The binder covered a surface of the bacterial Holliday junction resolvase RecU formed by a helix near the start of the chain, neighbouring strands and a helical stretch near the end. Aromatic and aliphatic side chains lay there among polar and charged ones.

Target sequence: MVQDVRGKQLEKQIDHLIKWIDSIGYHGHKNHPKRLNDGKYIEGEPFDFEIFTPSYKCCFDTKECKSNRWSLENAKPHQVDYLKKCKNCGLDAFFLVYFFNYKRLVKFDVDLIIECLSNDVSSLGVDDGKEWKEIYDIKNKGKY

Starting minibinder, 94 residues: MSKEELIKEFLLKVASKIEEIESSGDDDDDDDSIFDAADFLMGDEFDELVKESNGDSKELKFLAYFKLFKAFIRSNGRSKKELIEEIKEAAKDV

Co-folded model of the target and the binder:
Amino acid sequence: MVQDVRGKQLEKQIDHLIKWIDSIGYHGHKNHPKRLNDGKYIEGEPFDFEIFTPSYKCCFDTKECKSNRWSLENAKPHQVDYLKKCKNCGLDAFFLVYFFNYKRLVKFDVDLIIECLSNDVSSLGVDDGKEWKEIYDIKNKGKY
Amino acid sequence: MSKEELIKEFLLKVASKIEEIESSGDDDDDDDSIFDAADFLMGDEFDELVKESNGDSKELKFLAYFKLFKAFIRSNGRSKKELIEEIKEAAKDV
């Protein structure tokens, strides 16, 4: 089995960010697979991470892409369903995809994913998403 | 000291700490030590900087941490030298 060490780096980095956000009194949390009492895993964890600060509330799944385009078969139906429910409640809900070939971390909104799936679009490239800025673009950034 | 100066100084301190570890030769293949160093500096060291500025410690720590996170992503985990360079570039953009 070939293991992608760089994918572990991304999740480890996000895990550090999440733990640190929690340590300063905001909310950062990583969801983990859950097991039933008989040892079977509950499939379909809702999403990997959530971050709540006074000015930004989000939930997202992380994905890694070794190709030039991210295949939407990797946007699992249960992930999309949970993210959409969060979006309906006012959260920023998305897939956060790291493209190794471009060294870019790209945010794909869940509504974009739903639209693409309904139009039989099978993949997305780096220019189809947005940079994840909302966390650090708090209202005072413009005074540089 | 302004918010931008605090964040820039923190990023440069992290880069310097990583350079120190790199030159000592004790850090082969353990990227967890880089995160531990950043976490340590974000604690006491950053609190000292914020105390001098009377700034909002939580927001400044969050912004500084997120810039460090983005630098690590851009370095793609390739080497500590590349990480140091990305952190220094992030400090220039503050």

All structures and binding effects described here were inferred by computation, and none was measured.

At the start, binder helix 3 ran across the target from Trp20 and Ile24, past Leu17, to Tyr98, while helix 2 lay against target Lys12, Gln13, His16 and Trp20. A script chose the mutations. Each candidate was made from, and compared with, the baseline, meaning the best design up to that point.

## Candidate 1: Y65L

Y65L, in binder helix 3, reduced predicted binding. Tyr65 had rested against target Trp20, and with leucine the binder could not be placed reliably. The smaller, branched side chain may have been a poor substitute for a flat ring beside the tryptophan.

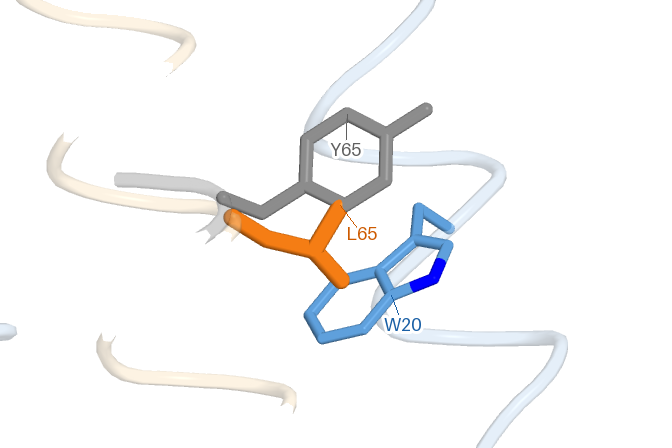
Y65L overlaid on the baseline pose, with the old side chain in gray, the new one in orange and target Trp20 in blue. These views use one predicted model apiece and draw its polar contacts as dashes; the discussion ignores those that don't recur across predictions.

## Candidate 2: K58V

K58V gave a better predicted binder and became the baseline. In helix 3, Lys58 had touched target Ile24 and Tyr26 and hydrogen-bonded to the Ile24 backbone. Valine gave up the bond but kept both neighbours, plausibly suiting them as a compact, uncharged group. The binder also shifted: its Phe62 reached target Thr53, and its Lys70 and Arg74 bonded to the backbones of target Trp132 and Lys103, respectively. The benefit may therefore have arisen partly elsewhere.

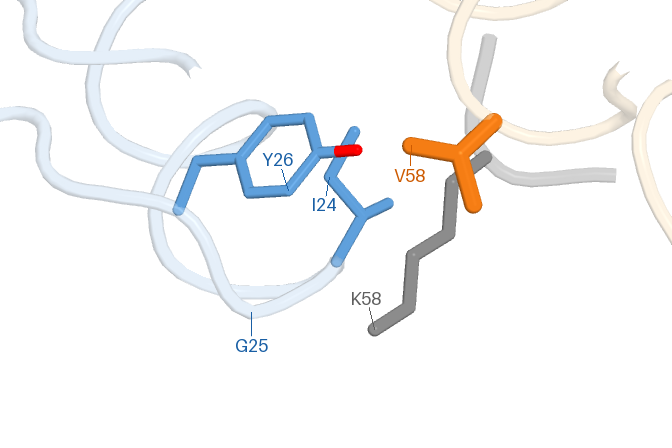
K58V with target Ile24, Gly25 and Tyr26.

## Candidate 3: F69Y

F69Y was predicted to be very harmful. From the middle of helix 3, Phe69 had nestled among target Gln13, Ile14, Leu17, Leu105 and Trp132. The variant yielded no dependable complex. Tyrosine adds only a hydroxyl, but this mostly nonpolar pocket probably offered it neither room nor a hydrogen-bond partner.

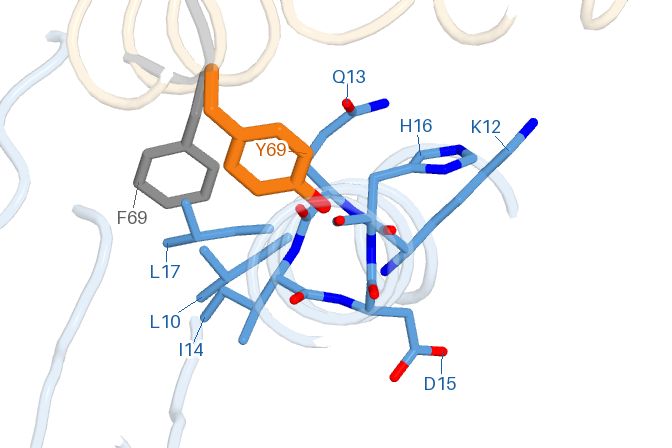
F69Y overlaid on the baseline pose, with target residues including Gln13, Ile14 and Leu17.

## Candidate 4: K61F

With K61F, predicted binding was greatly reduced. Lys61 of helix 3 had leaned on target Trp20, and the phenylalanine variant's position on the target was uncertain. Lysine can lay its flexible carbon chain on a ring while keeping its charge in water, an arrangement that a rigid aromatic group perhaps could not replace.

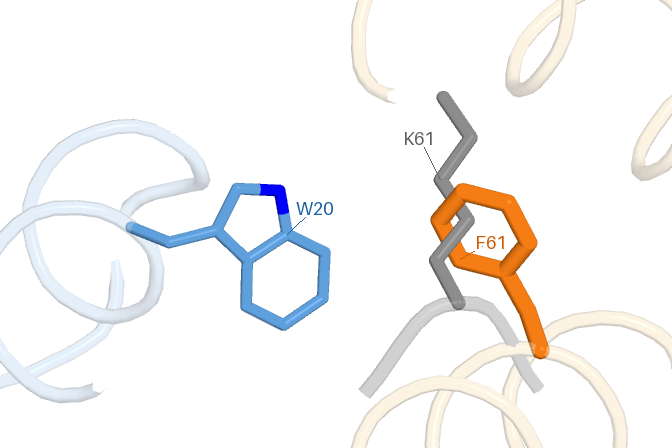
K61F beside target Trp20, superimposed on the baseline pose.

## Candidate 5: M42F

M42F, in helix 2, made a poorer predicted binder. Both side chains touched target Trp20, but the binder moved. Its Phe62 and Phe66 gained target Ile138, while packing against target Tyr26 and Thr53 was lost. The stiffer ring may have forced a less favorable seating without finding a new partner of its own.

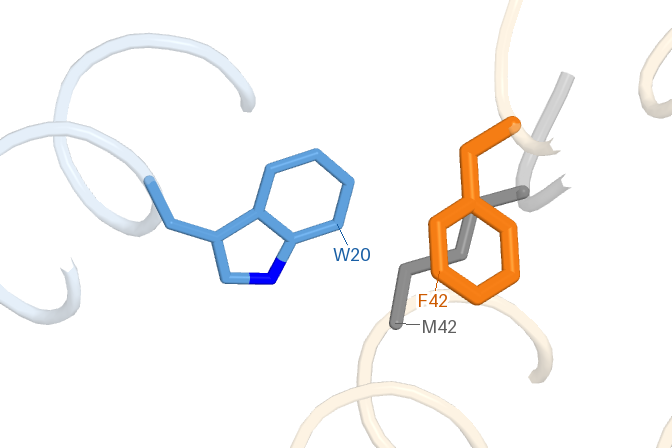
M42F next to target Trp20.

## Candidate 6: I7L

The helix 1 mutation I7L was predicted to be harmful. Ile7 had contacted target Ile138, and no trustworthy placement emerged with leucine. As the two residues differ only in branching, side-chain shape may have mattered, either against the target or within the binder.

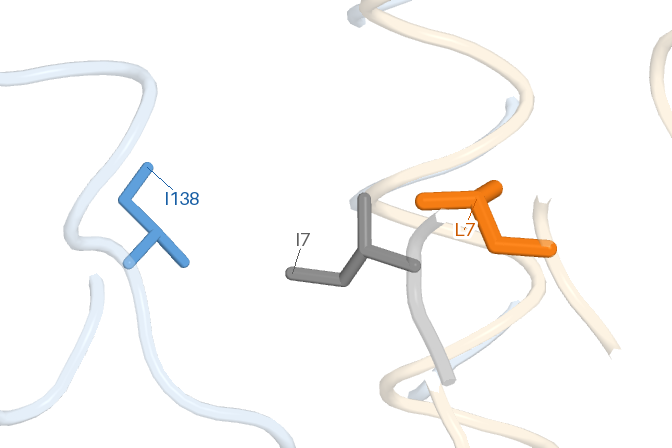
I7L with target Ile138.

## Candidate 7: E59S

Predicted binding was reduced by E59S. Glu59 in helix 3 had both lain against target Tyr136 and hydrogen-bonded to it. Serine made no lasting contact, and the binder adopted a different pose, possibly because the short side chain could not reach the tyrosine.

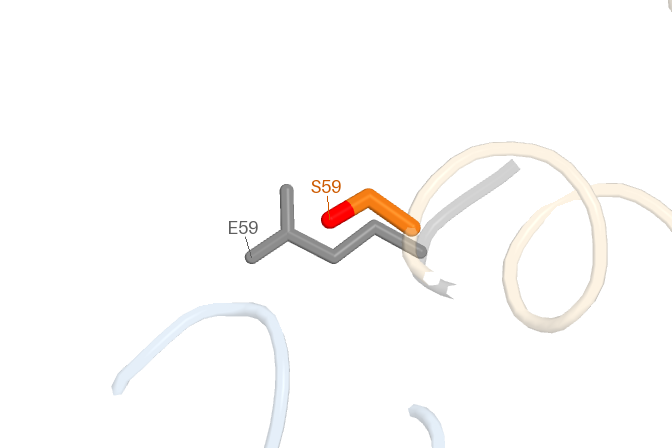
E59S with the old binder overlaid on the new pose and no target residue near enough to draw.

## Candidate 8: R74H

The R74H candidate was a poorer predicted binder. Near the end of helix 3, histidine kept arginine's hydrogen bond to the target Lys103 backbone and added packing against that residue. The binder shifted, however, trading contacts with target Thr53 and Glu134 for others around Tyr136 and Ile138. The local contacts did not explain the decline.

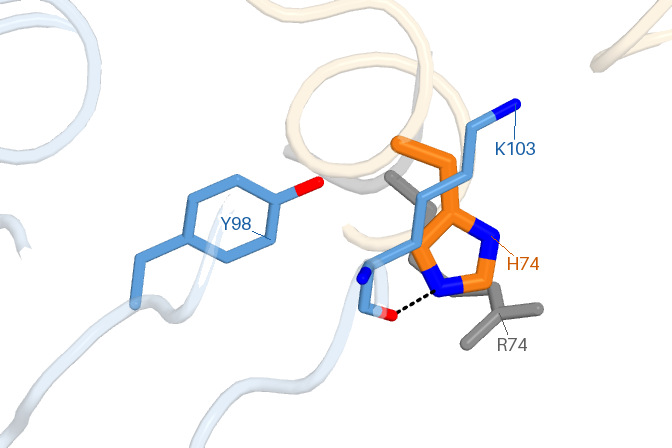
R74H with target Tyr98 and Lys103.

## Candidate 9: D39E+E59V+L60H

Together, D39E+E59V+L60H sharply reduced predicted binding. Binder Asp39 in helix 2 had only grazed target Trp20, as Leu60 in helix 3 had grazed target Ile138. The variant could not be positioned with confidence. Valine cannot reproduce the side-chain hydrogen bond from Glu59 to target Tyr136, which may have contributed, but the three effects could not be separated.

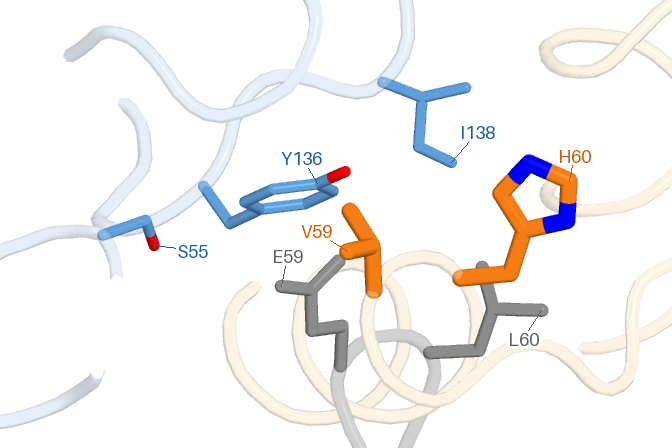
E59V+L60H overlaid on the baseline pose, with target Ser55, Tyr136 and Ile138.

## Candidate 10: N76L

N76L improved predicted binding and joined K58V in the baseline. In the loop after helix 3, Asn76 had touched target Phe100. Leucine instead settled against target Gln9, Leu10 and Tyr98, where the aliphatic and aromatic surfaces probably suited it better than an amide.

The pose adjusted too. Binder Asp39 and Tyr65 gained hydrogen bonds to target His16, and binder Phe62 reached target Ile138. Binder Glu59 lost its packing with target Tyr136, and binder Phe66 left target Leu17 and Trp132.

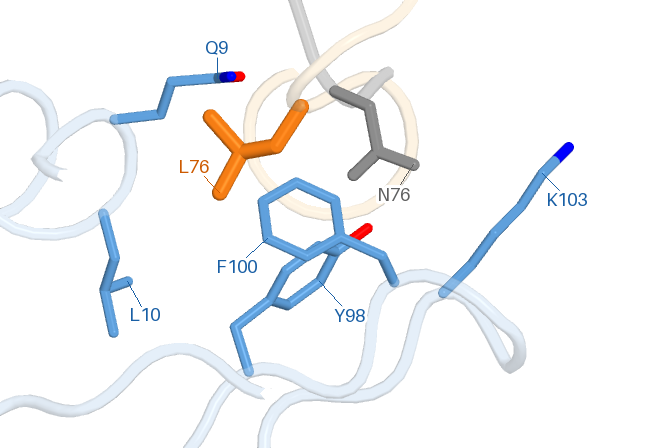
N76L among target Gln9, Leu10, Tyr98, Phe100 and Lys103.

## Candidate 11: D27Y

D27Y was predicted to be harmless, with binding about unchanged, and was not kept. Neither residue at this helix 2 position held a steady contact with the target, which probably explains the tolerance. Elsewhere, binder Phe66 picked up target Leu17, Trp20 and Ile138, while binder Met42 left Trp20.

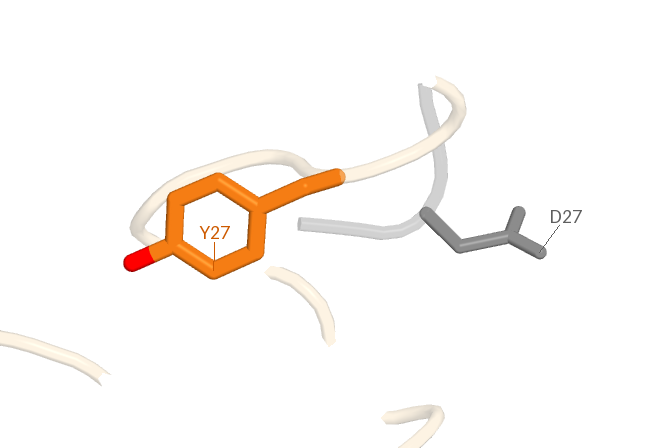
D27Y with the old binder superimposed on the new pose and no target residue within drawing range.

## Candidate 12: Y65W

Y65W produced a poorer predicted binder. In this baseline, Tyr65 sat against target His16, Leu17 and Trp20, hydrogen-bonding to His16 and the Leu17 backbone. Tryptophan retained only the packing with His16 and Trp20, and the bond from binder Asp39 to His16 also disappeared. The double ring may have been too bulky to seat as well.

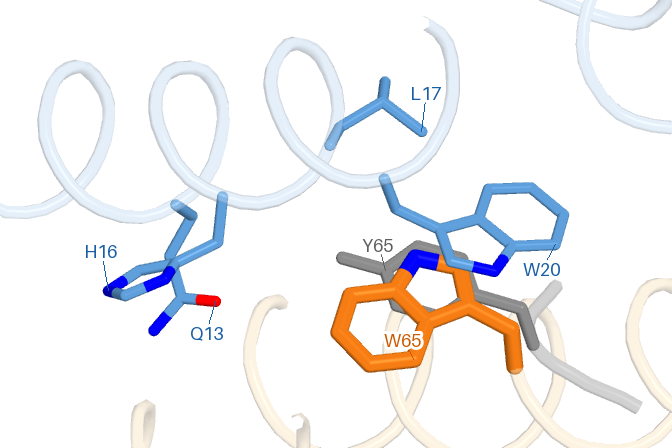
Y65W with target Gln13, His16, Leu17 and Trp20.

## Candidate 13: D31Q+S53T+Y65F

D31Q+S53T+Y65F was predicted to be helpful, and all three mutations entered the baseline. In helix 2, Gln31 lay against target Lys12, where Asp31 no longer had a stable contact. Binder loop position 53 engaged the target with neither side chain. Phe65 stayed against target His16, Leu17 and Trp20 without tyrosine's hydrogen bonds, suggesting that the ring mattered more than the hydroxyl.

Binder Phe66 also gained target Leu17 and Trp20 as binder Met42 left Trp20, although D27Y had done much the same without benefit. No single mutation could be credited.

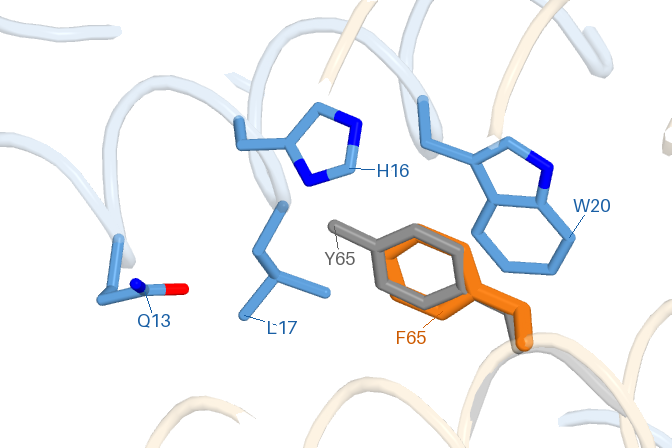
Y65F with target Gln13, His16, Leu17 and Trp20.

## Candidate 14: I73M

I73M made a much poorer predicted binder. Ile73 in helix 3 had fitted against target Gln13, Tyr98 and Leu105, with its backbone hydrogen-bonded to Tyr98. Methionine reached target Leu10 but lost both interactions with Tyr98, and binder Arg78 lost its bond to the target Phe100 backbone. Isoleucine's compact branching probably held this end of the helix against the strands better than a flexible chain did.

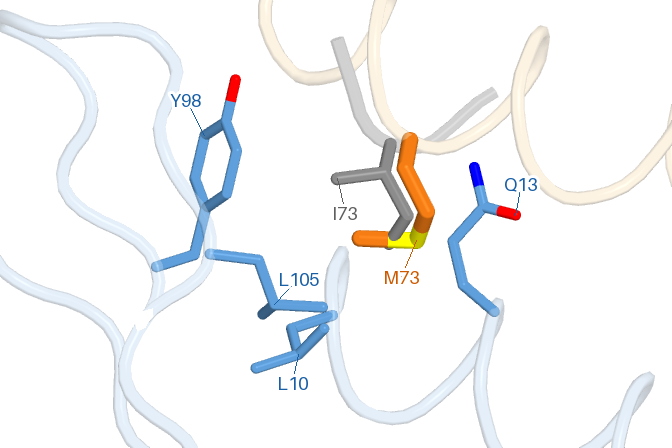
I73M among target Leu10, Gln13, Tyr98 and Leu105.

## Candidate 15: D29V+F62Y+R74K

Predicted binding was strongly reduced with D29V+F62Y+R74K. Position 29 in helix 2 had no persistent target contact before or after. In helix 3, Phe62 had touched target Trp20, Ile24, Tyr26, Ile138 and Lys139. Tyrosine exchanged Tyr26 and Lys139 for Ile21 and a bond to the target Ile135 backbone. Binder Arg74 had been near the like charge of target Lys103, and its lysine replacement only brushed Tyr98 and Lys103.

The binder shifted, and helix 2 lost packing against target Lys12. Accommodating the new hydroxyl may have displaced it, but that mutation was not tested alone.

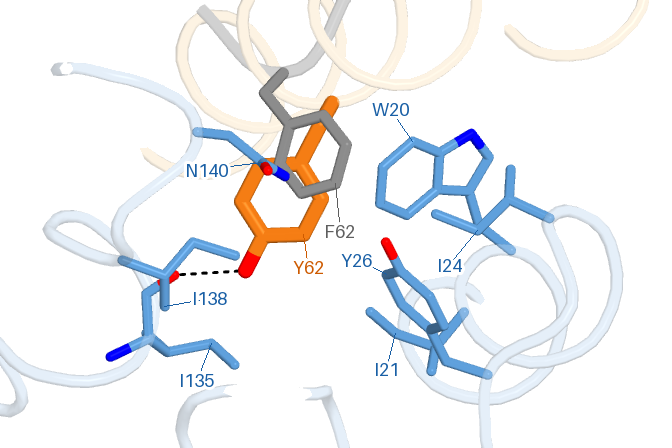
F62Y with target residues including Trp20, Ile21, Ile24, Tyr26, Ile135 and Ile138.

## Candidate 16: F66L

F66L was predicted to be highly harmful. Phe66 in helix 3 had bridged two target helices, with Leu17 and Trp20 on one side and Ile135, Tyr136 and Ile138 on the other. Leucine made only glancing contact with Leu17, Ile135 and Ile138, apparently being too small to fill the gap. As the pose moved, binder Phe62 also lost target Trp20.

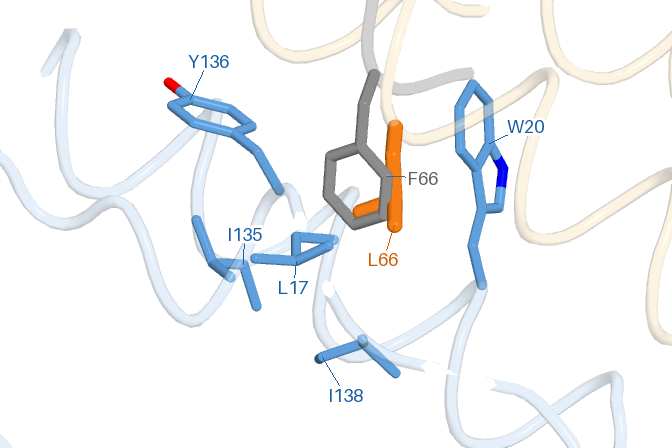
F66L with target Leu17, Trp20, Ile135, Tyr136 and Ile138.

## Candidate 17: K81E

The charge reversal K81E, in helix 4, reduced predicted binding. Neither lysine nor glutamate consistently touched the target, so the contacts offered no explanation.

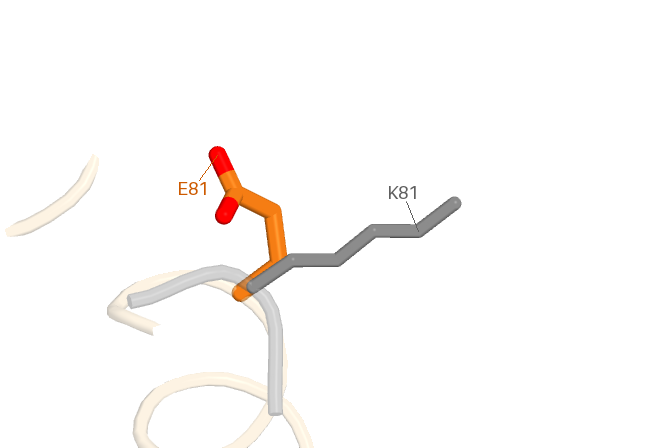
K81E, with no target residue close enough to show.

## Candidate 18: Q31S+V58A+R74H

Q31S+V58A+R74H gave a far poorer predicted binder. Ser31 scarcely reached target Lys12, on which glutamine had rested. Binder Val58 had by now no regular target partner, and alanine only skimmed target Asn140. His74 replaced the arginine near target Lys103 but met that residue and Tyr98 only lightly.

The shifted binder lost the salt bridge from its Asp32 to target Lys12 and the bond from its Asp39 to target His16, so a looser helix 2 may have contributed. R74H alone had been unfavorable on an earlier baseline, but its share here was unknown.

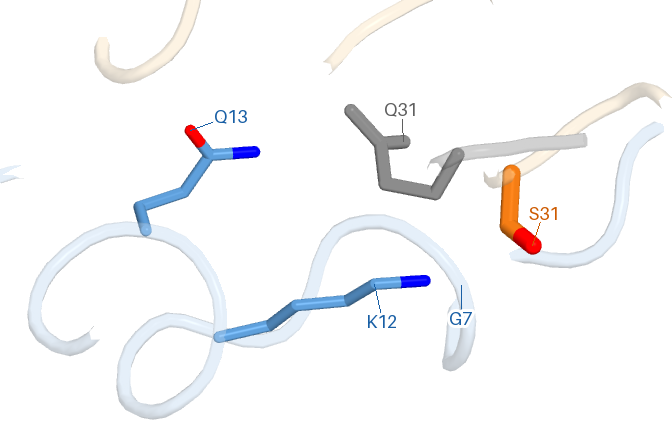
Q31S with target Gly7, Lys12 and Gln13.

## The resulting design

Candidate 13 was the best overall, carrying D31Q+S53T+K58V+Y65F+N76L. It was a far better predicted binder than the starting design, and its interface was modelled with confidence.

Final sequence: MSKEELIKEFLLKVASKIEEIESSGDDDDDQDSIFDAADFLMGDEFDELVKETNGDSVELKFLAFFKLFKAFIRSLGRSKKELIEEIKEAAKDV

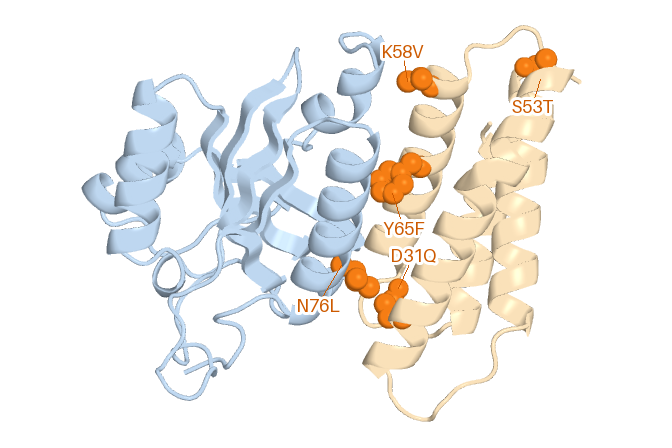
The whole final complex, with the target in pale blue, the binder in pale orange and the side chains changed from the start as orange spheres.

## What the predictions favored

The predictions favored a row of phenylalanines at binder positions 62, 65, 66 and 69, covering the hydrophobic surface around target Ile14, Leu17, Trp20, Ile24, Ile135 and Ile138. Leucine at 66 and tyrosine at 69 were very costly, and tyrosine at 62 was suspect, though tried only in combination. Position 65 preferred a six-membered ring, from phenylalanine or tyrosine, to leucine or tryptophan.

Near target Tyr98, branched aliphatic residues were favored: isoleucine over methionine at binder position 73, and leucine over asparagine at 76. Valine was preferred to lysine at 58, although its direct contacts did not persist. Along the polar edge, binder Gln31, Asp32, Phe35 and Asp39 covered target Lys12 and His16, with the acids supplying a salt bridge and a hydrogen bond.

The predictions argued against adding phenylalanine near target Trp20 from binder positions 42 or 61, and against the replacements tried for binder Ile7, Glu59, Arg74 and Lys81. Overall, they favored hydrophobic side chains closely matched in shape to each site, with polar partners along the edge.